The target is a thioredoxin-like fold domain-containing protein from a hydrothermal vent metagenome.

Target sequence: MRVNIQLILGKQTTQSQATQNIWQSTCDDMALSLQVASTENEDGQLLVETLALRTLPALVVDSRVIAVGHPDKISATKILQSLKEKN

Starting minibinder: SIEALAQDLVEIVFELSEEFGFSSSIVNKANELFIEYLNSGSKKSAKKLLKFFKKFKKELEKKGFKKSKLFKEYASTIKKLEKEIKKQ

In silico complex, binder last:
């Protein structure tokens, strides 16, 4: 299965690291690849501008915002399971 | 568009939850309903989203957050979403 899943983070904090770990763990459980970007570098800044993101963190799939904020493992699993059912 | 307005509203829900200290369950529900709409594109799922946004708006009003600029944007954008859904 090939989906382009990107997690876009703001500044690195303990909370942003925890959110990254949850999305990475959920992607790993489902054999999905996760790309991570941060606004602390130009790649993340460009993504925010290109996608017109209002708030971070944001999970983006194929250039569409799918989820925002800091979901727990159960919520992240539900979100990604909904994507696999559609695909 | 309905999708663009719904995306703005989900993002504003997260911003409001951060500003006023609501639990993550509100944002989790917003994300869940948003992906249901993205999957179906149906009027039914759009109305379900709208109902959720209106319910959260009422909670914000009860807690006295009506004066916030972010709340005013939230309320205005809900009205725009409702208009777009009715056009469908």
């Amino acid at each position: 299965m090939r989906v382009n899943i990107q997690l876009i983070l703001g500044k690195q904090t303990t909370q942003s690291q925890a959110t990254q770990n949850i999305w990475q763990s959920t992607c790993d459980d489902m054999a999905l690849s996760l790309q991570v970007a941060s606004t602390e570098n130009e790649d993340g800044q460009l993504l925010v501008e290109t996608l017109a993101l209002r708030t971070l963190p944001a999970l983006v799939v194929d250039s569409r915002v799918i989820a925002v904020g800091h979901p727990d493992k159960i919520s992240a699993t539900k979100i990604l399971q909904s994507l696999k059912e559609k695909n | 568009s309905i999708e663009a307005l719904a995306q703005d509203l989900v993002e504003i829900v997260f911003e409001l939850s951060e500003e006023f200290g609501f639990s993550s369950s509100i944002v989790n529900k917003a994300n869940e309903l948003f992906i249901e709409y993205l999957n179906s594109g149906s009027k039914k799922s759009a109305k379900k989203l709208l109902k959720f946004f209106k319910k959260f708006k009422k909670e914000l009003e009860k807690k006295g957050f009506k004066k916030s600029k972010l709340f005013k944007e939230y309320a205005s954008t809900i009205k725009k979403l409702e208009k777009e859904i009715k056009k469908q």

All structures and binding outcomes here are computed predictions, with no measurements behind them.

## Candidate 1: positions 11, 12 and 31

Three binder residues change: glutamate 11 to tyrosine, isoleucine 12 to valine and asparagine 31 to arginine. Glu11 hydrogen-bonds to the backbone of the target's Arg54 and Thr55, Ile12 rests against that arginine, and Asn31 bonds to the backbone of the target's Val68. The combination is predicted to weaken binding greatly relative to the starting design, the first baseline. No reliable bound arrangement emerges, so the cause cannot be traced.

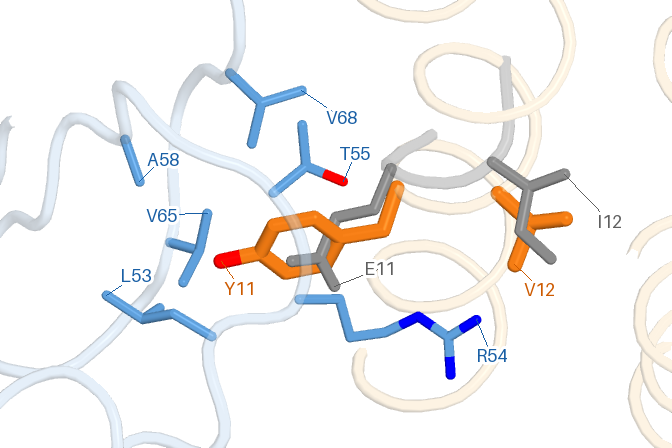
Glutamate 11 to tyrosine and isoleucine 12 to valine near the target's Arg54 and Thr55, with old side chains gray, new ones orange and target residues blue. The close-ups each come from a single predicted structure, whose polar contacts are dashed; only those that persist from model to model count as bonds in the text.

## Candidate 2: positions 11, 14 and 34

The replacements are glutamate 11 to glutamine, phenylalanine 14 to serine and phenylalanine 34 to tyrosine. Glu11 bonds to the target's backbone, Phe14 covers the target's Thr55, Pro57, Val68, Gly69 and His70, and Phe34 grazes its Val65 and Ile66. Predicted binding to the target is essentially unchanged, and the baseline stays. Gln11 keeps the bond to Arg54, while Ser14 and Tyr34 make only faint contact. The broad coverage by Phe14 may be dispensable.

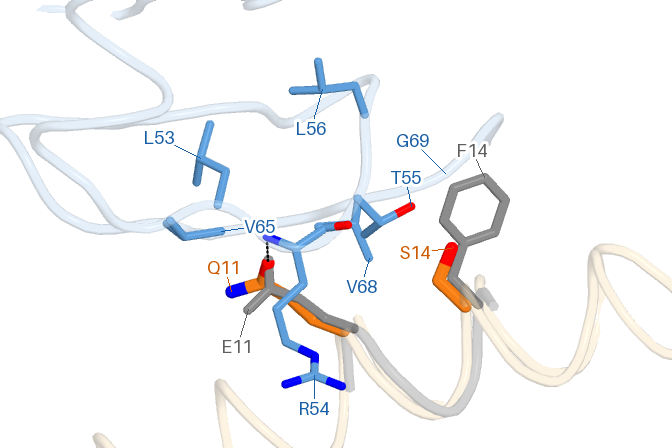
Glutamate 11 to glutamine and phenylalanine 14 to serine beside the target's Arg54, Thr55 and Val68.

## Candidate 3: position 39

Asparagine 39 to threonine alters a residue on the binder's second helix that bonds to the backbone of the target's Ser82 and touches its Lys86. The replacement likely favors complex formation in the model, and it joins the baseline. Thr39 keeps the Lys86 contacts but loses the Ser82 bond, and the target's Ile79 now meets the binder's Asn31 instead of Ile35. The helix may settle slightly differently, though the contacts do not clearly explain the gain.

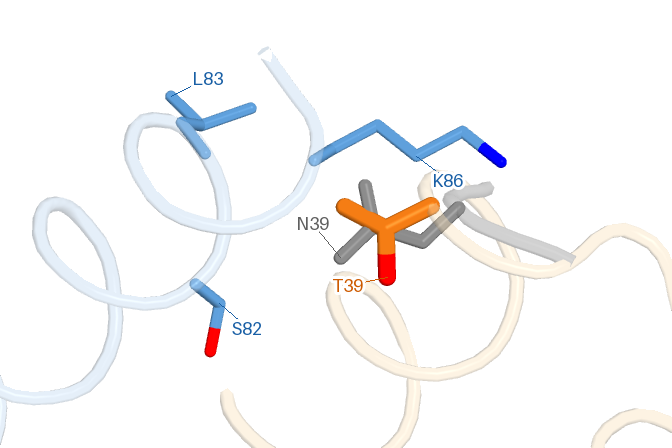
Asparagine 39 to threonine beside the target's Ser82, Leu83 and Lys86.

## Candidate 4: position 38

Leucine 38 to lysine changes a side chain lying against the target's Ile66. The prediction places this candidate below the baseline. Lys38 still reaches Ile66 but brings a positive charge close to the target's Arg64, so repulsion is the probable cost.

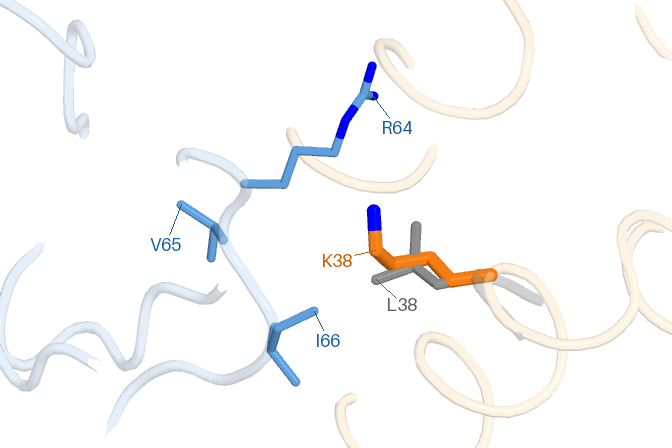
Leucine 38 to lysine near the target's Arg64 and Ile66.

## Candidate 5: position 11

Glutamate 11 to tyrosine now comes alone. In the baseline, Glu11 on the first helix touches the target's Arg54 and bonds to its backbone. The variant is predicted to be affinity-lowering. Tyr11 spreads over the target's Arg54, Thr55, Val65 and Val68 but makes no backbone bond, and the extra surface apparently does not compensate.

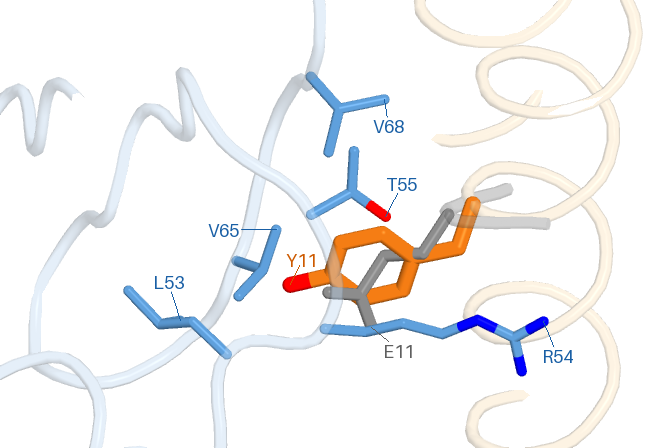
Glutamate 11 to tyrosine among the target's Arg54, Thr55, Val65 and Val68.

## Candidate 6: position 35

Isoleucine 35 to arginine changes a second-helix residue nestled against the target's Ile66 and Ser82. This variant is expected to bind the target much worse. Arg35 hydrogen-bonds to Ser82 and touches the target's Ile79, but leaves Ile66. A long, charged side chain probably suits this largely hydrophobic patch poorly.

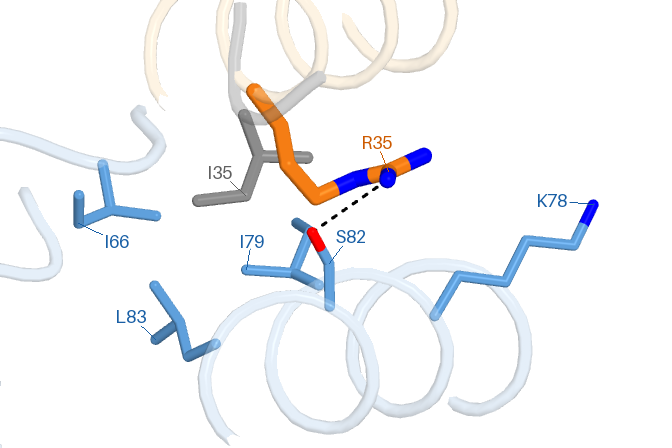
Isoleucine 35 to arginine among the target's Ile66, Ile79 and Ser82.

## Candidate 7: position 11

Glutamate 11 to lysine reverses the charge of the residue bonded to the backbone of the target's Arg54. The replacement weakens predicted binding. Lys11 lies along the target's Arg54, Thr55 and Val65 without that bond. Unlike glutamate, lysine cannot accept a hydrogen bond through its side chain, and its charge may also be unwelcome beside an arginine.

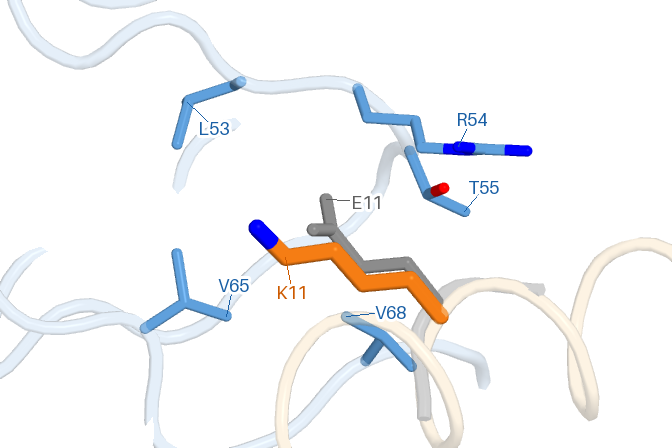
Glutamate 11 to lysine beside the target's Arg54, Thr55 and Val65.

## Candidate 8: positions 11, 32 and 73

This candidate combines glutamate 11 to aspartate, glutamate 32 to phenylalanine and glutamate 73 to tryptophan. Glu11 bonds to the backbone of the target's Arg54, while Glu32 and Glu73 form salt bridges with the target's Lys78 and Arg54, respectively. Modelled binding to the target weakens sharply. The shorter Asp11 touches only the target's Thr55, and the aromatic rings meet the former salt-bridge partners without pairing their charges. Any of these losses could contribute.

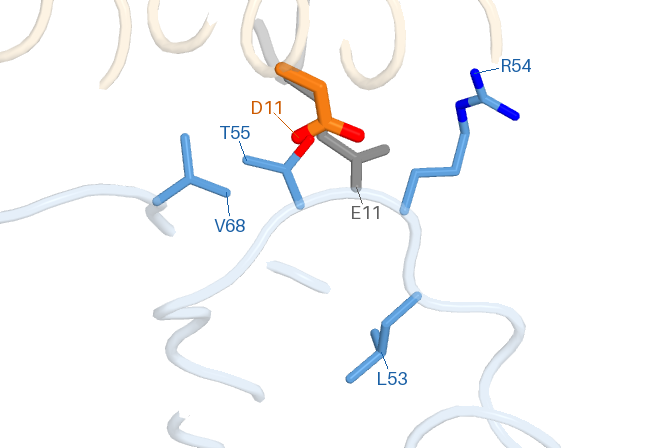
Glutamate 11 to aspartate near the target's Arg54 and Thr55.

## Candidate 9: positions 7, 14 and 34

The replacements are glutamine 7 to isoleucine, phenylalanine 14 to lysine and phenylalanine 34 to valine. Gln7 touches the target's Val65, Phe14 spans its Thr55 and Val68 region, and Phe34 meets its Ile66. Together they are predicted to strongly disfavor complex formation. Ile7 keeps its contact and Lys14 bonds to the target's Thr55 and Leu56 backbone, but the binder's Val34 and Leu38 both lose touch with Ile66. Uncovering that hydrophobic residue may matter, though no replacement is isolated.

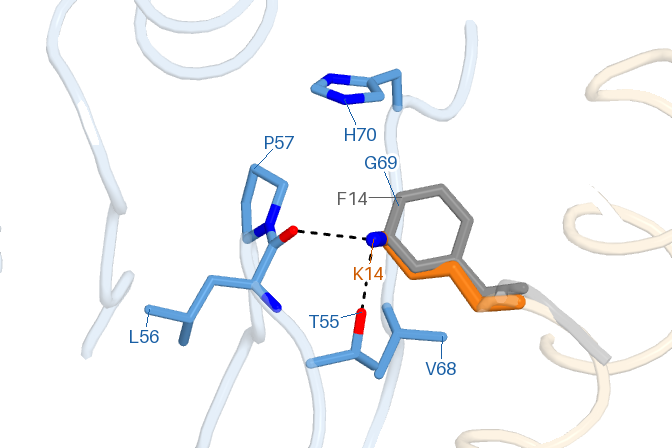
Phenylalanine 14 to lysine beside the target's Thr55, Leu56 and Val68.

## Candidate 10: position 14

Phenylalanine 14 to asparagine removes the ring lying across the target's Thr55, Pro57, Val68, Gly69 and His70. The computed ranking puts this candidate above the baseline, and Asn14 is carried forward. It touches only Thr55 and Val68 but hydrogen-bonds to the threonine. A compact, neutral polar group seems to suit this loop edge better than a large ring. Lys14 also bonds to Thr55 in candidate 9, so that bond alone guarantees nothing.

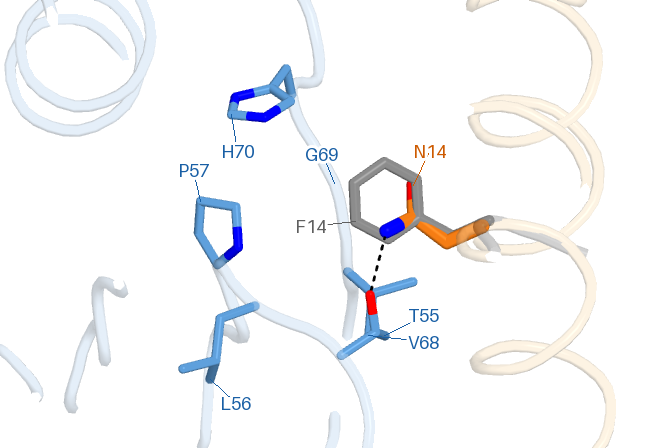
Phenylalanine 14 to asparagine beside the target's Thr55, Val68 and Gly69.

## Candidate 11: position 11

Glutamate 11 to glutamine removes the charge from a residue that now bonds to the backbone of the target's Arg54 and Thr55. The variant is predicted to be affinity-preserving and is not adopted. Gln11 touches both residues and retains the Arg54 bond. Length and hydrogen-bonding ability therefore seem more important here than negative charge.

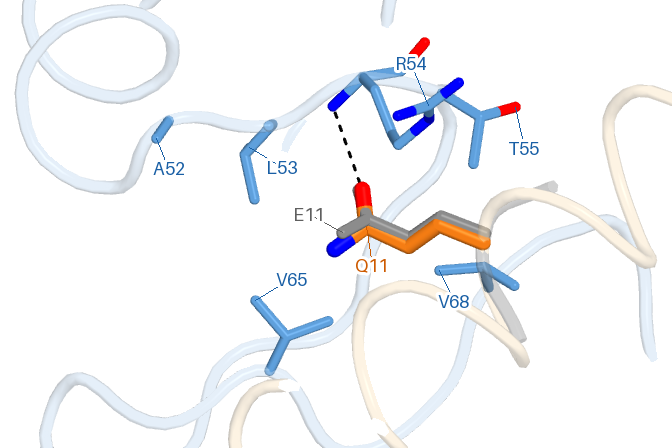
Glutamate 11 to glutamine beside the target's Arg54 and Thr55.

## Candidate 12: position 34

Phenylalanine 34 to leucine changes a residue that only brushes the target's Val65 and Ile66. The variant is expected to bind the target about as well, so the baseline stands. Leu34 sits against Ile66, suggesting that an aliphatic side chain serves as well as the ring.

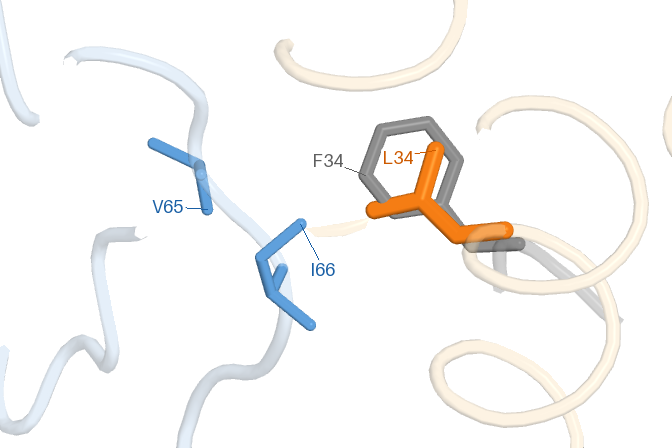
Phenylalanine 34 to leucine beside the target's Val65 and Ile66.

## Candidate 13: positions 11, 17 and 34

Glutamate 11 to glutamine and phenylalanine 34 to leucine return alongside serine 17 to valine. Glu11 bonds to the target's Arg54 and Thr55 backbone, Phe34 skims its Val65 and Ile66, and Ser17 has no lasting target contact. The set improves predicted binding, and all three enter the baseline.

Gln11 keeps the Arg54 bond and reaches Val65, while Leu34 meets Ile66. The binder's Gln7 gains a bond to the Val65 backbone and a contact with the target's Arg64. Val17 stays clear of the target. Since the other two replacements are neutral singly, the gain may be an indirect effect of Val17 or a product of the combination.

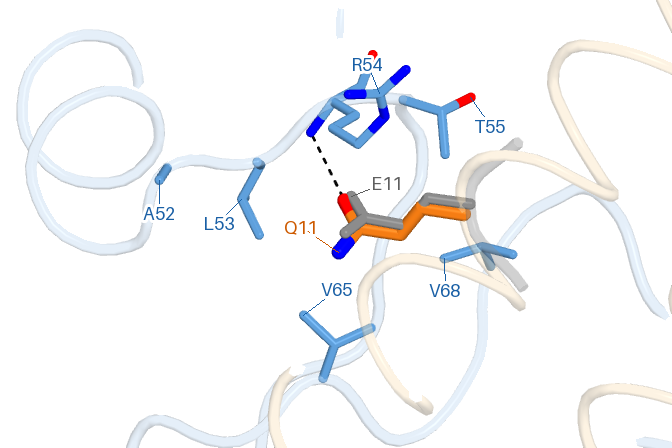
Glutamate 11 to glutamine beside the target's Arg54, Thr55 and Val65.

## Candidate 14: positions 27, 31 and 73

The replacements are valine 27 to alanine, asparagine 31 to aspartate and glutamate 73 to tryptophan. Val27 touches the target's Val68, Asn31 bonds to that residue's backbone and meets the target's Ala67 and Ile79, and Glu73 pairs with its Arg54. The trio is predicted to weaken binding to the target substantially. Ala27 loses its contact, Asp31 keeps the bond but leaves Ile79, and Trp73 gives up the salt bridge. Lost packing, a charge in nonpolar surroundings and the missing ion pair are all plausible causes.

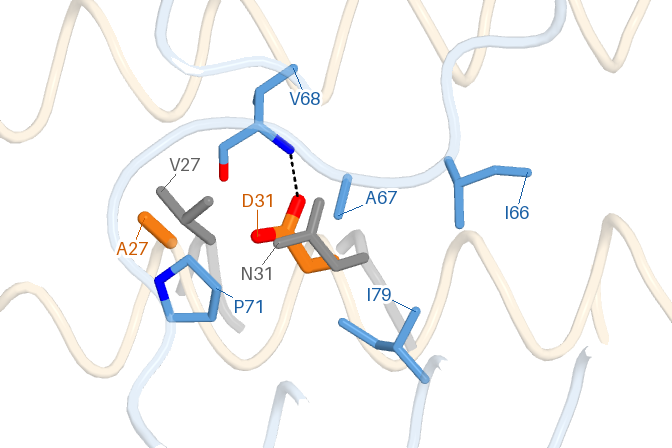
Asparagine 31 to aspartate and valine 27 to alanine near the target's Ala67, Val68 and Ile79.

## Candidate 15: position 34

Leucine 34 to lysine puts a charge on the residue resting against the target's Ile66. In the model, it likely disfavors complex formation. Lys34 leaves Ile66 and bonds to the backbone of the target's Val65, while the binder's Gln7 loses its own bond to that residue. The lysine apparently trades hydrophobic contact for a bond that displaces an existing one.

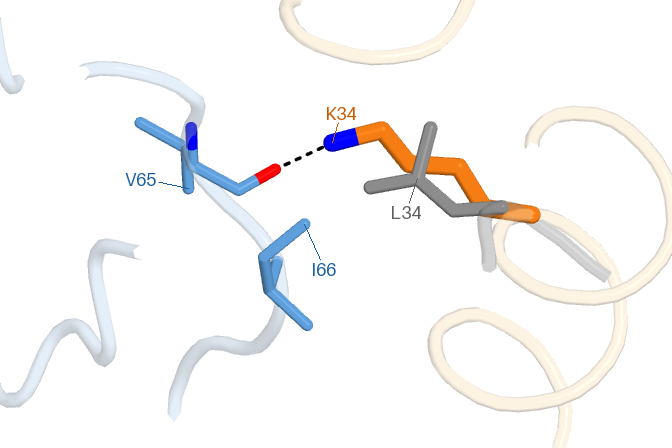
Leucine 34 to lysine beside the target's Val65 and Ile66.

## Candidate 16: positions 10, 15 and 31

This candidate carries valine 10 to phenylalanine, glutamate 15 to aspartate and asparagine 31 to glutamine. Val10 grazes the target's Val68, Glu15 forms a salt bridge with its Arg54, and Asn31 bonds to the Val68 backbone. The prediction falls far below the baseline and yields no dependable complex. Larger side chains at positions 10 and 31 could crowd Val68, but that is conjecture.

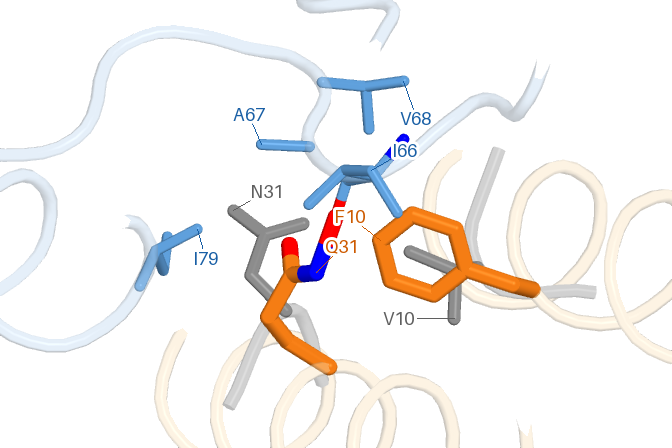
Asparagine 31 to glutamine and valine 10 to phenylalanine near the target's Ala67 and Val68.

## Candidate 17: position 11

Glutamine 11 to lysine changes a residue that bonds to the backbone of the target's Arg54 and also touches its Thr55 and Val65. The variant is predicted to be strongly affinity-lowering. Lys11 touches the same residues but lacks the bond, as in candidate 7, which again suggests that the bond matters. The binder's Leu34 also slips off the target's Ile66.

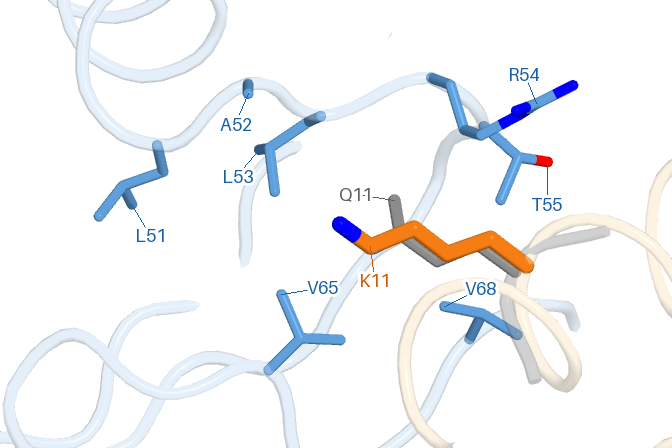
Glutamine 11 to lysine beside the target's Arg54, Thr55 and Val65.

## Candidate 18: position 15

Glutamate 15 to arginine reverses the charge of a residue paired with the target's Arg54. The variant is modelled to bind about as well as the baseline and is not kept. Arg15 lies against the target's Arg54 and Thr55 despite the like charges. The binder's Asp8 picks up a salt bridge to Arg54, which may offset the loss.

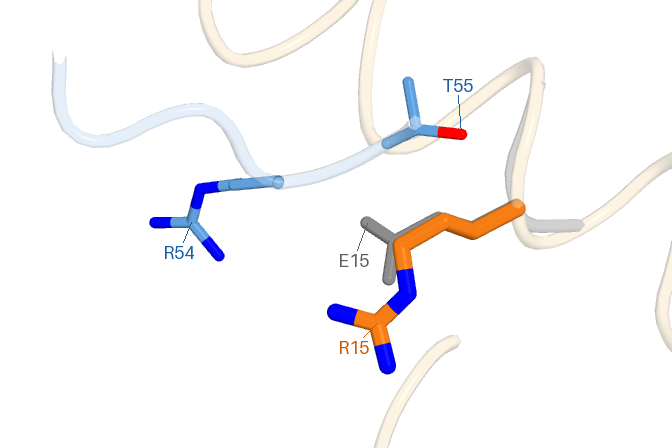
Glutamate 15 to arginine beside the target's Arg54 and Thr55.

## Candidate 19: position 8

Aspartate 8 to glutamate lengthens a side chain that only just reaches the target's Arg54. It has no appreciable effect on predicted binding, and the baseline stays. Glu8 forms a salt bridge with Arg54, but the binder's Glu15 and Glu73 already pair with that arginine, so another partner probably adds little.

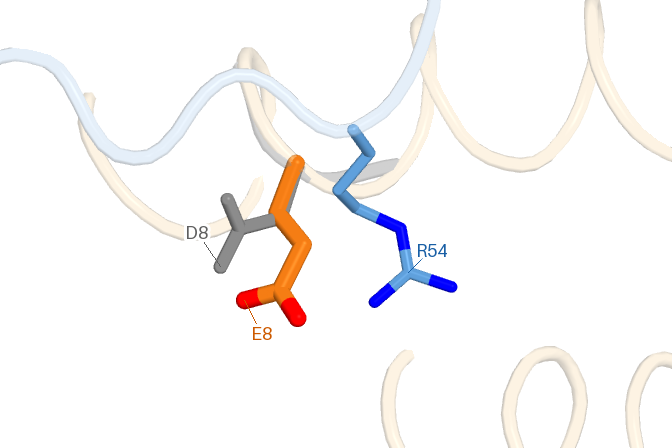
Aspartate 8 to glutamate beside the target's Arg54.

## The resulting design and the target's preferences

The best design is candidate 13, which has a confidently modelled interface and is predicted to bind far better than the start. It carries glutamate 11 to glutamine, phenylalanine 14 to asparagine, serine 17 to valine, phenylalanine 34 to leucine and asparagine 39 to threonine.

Final sequence: SIEALAQDLVQIVNELVEEFGFSSSIVNKANELLIEYLTSGSKKSAKKLLKFFKKFKKELEKKGFKKSKLFKEYASTIKKLEKEIKKQ

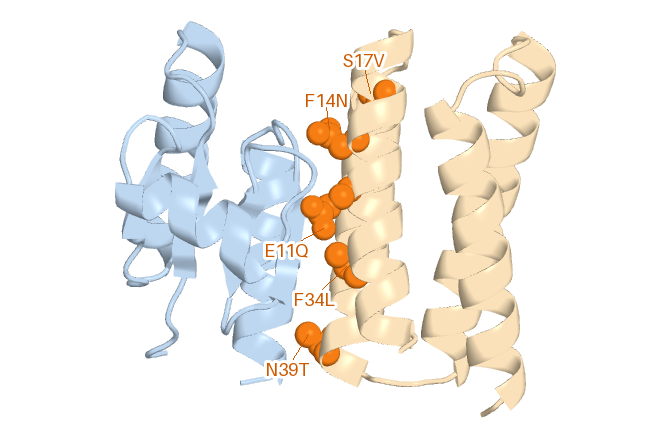
The final complex, with the target pale blue, the binder pale orange and side chains that differ from the start shown as orange spheres.

On the binder's first helix, the predictions favor neat hydrogen bonds over bulk. Position 11 suits glutamine or glutamate, which bond to the backbone of the target's Arg54, whereas tyrosine and lysine do worse. Position 14 prefers asparagine to phenylalanine beside the target's Thr55. The binder's Glu15 and Glu73 pair with Arg54, although position 15 tolerates arginine and a further salt bridge brings no gain.

On the second helix, the predictions favor hydrophobic residues against the target's Ile66: leucine or phenylalanine at 34, isoleucine at 35 and leucine at 38. Threonine is preferred to asparagine at 39, beside the target's Lys86. The binder's Asn31, bonded to the backbone of the target's Val68, and Glu73 look worth keeping, though each is only ever replaced together with other residues. The clearest thing to avoid is a positive charge at binder position 11, 34, 35 or 38.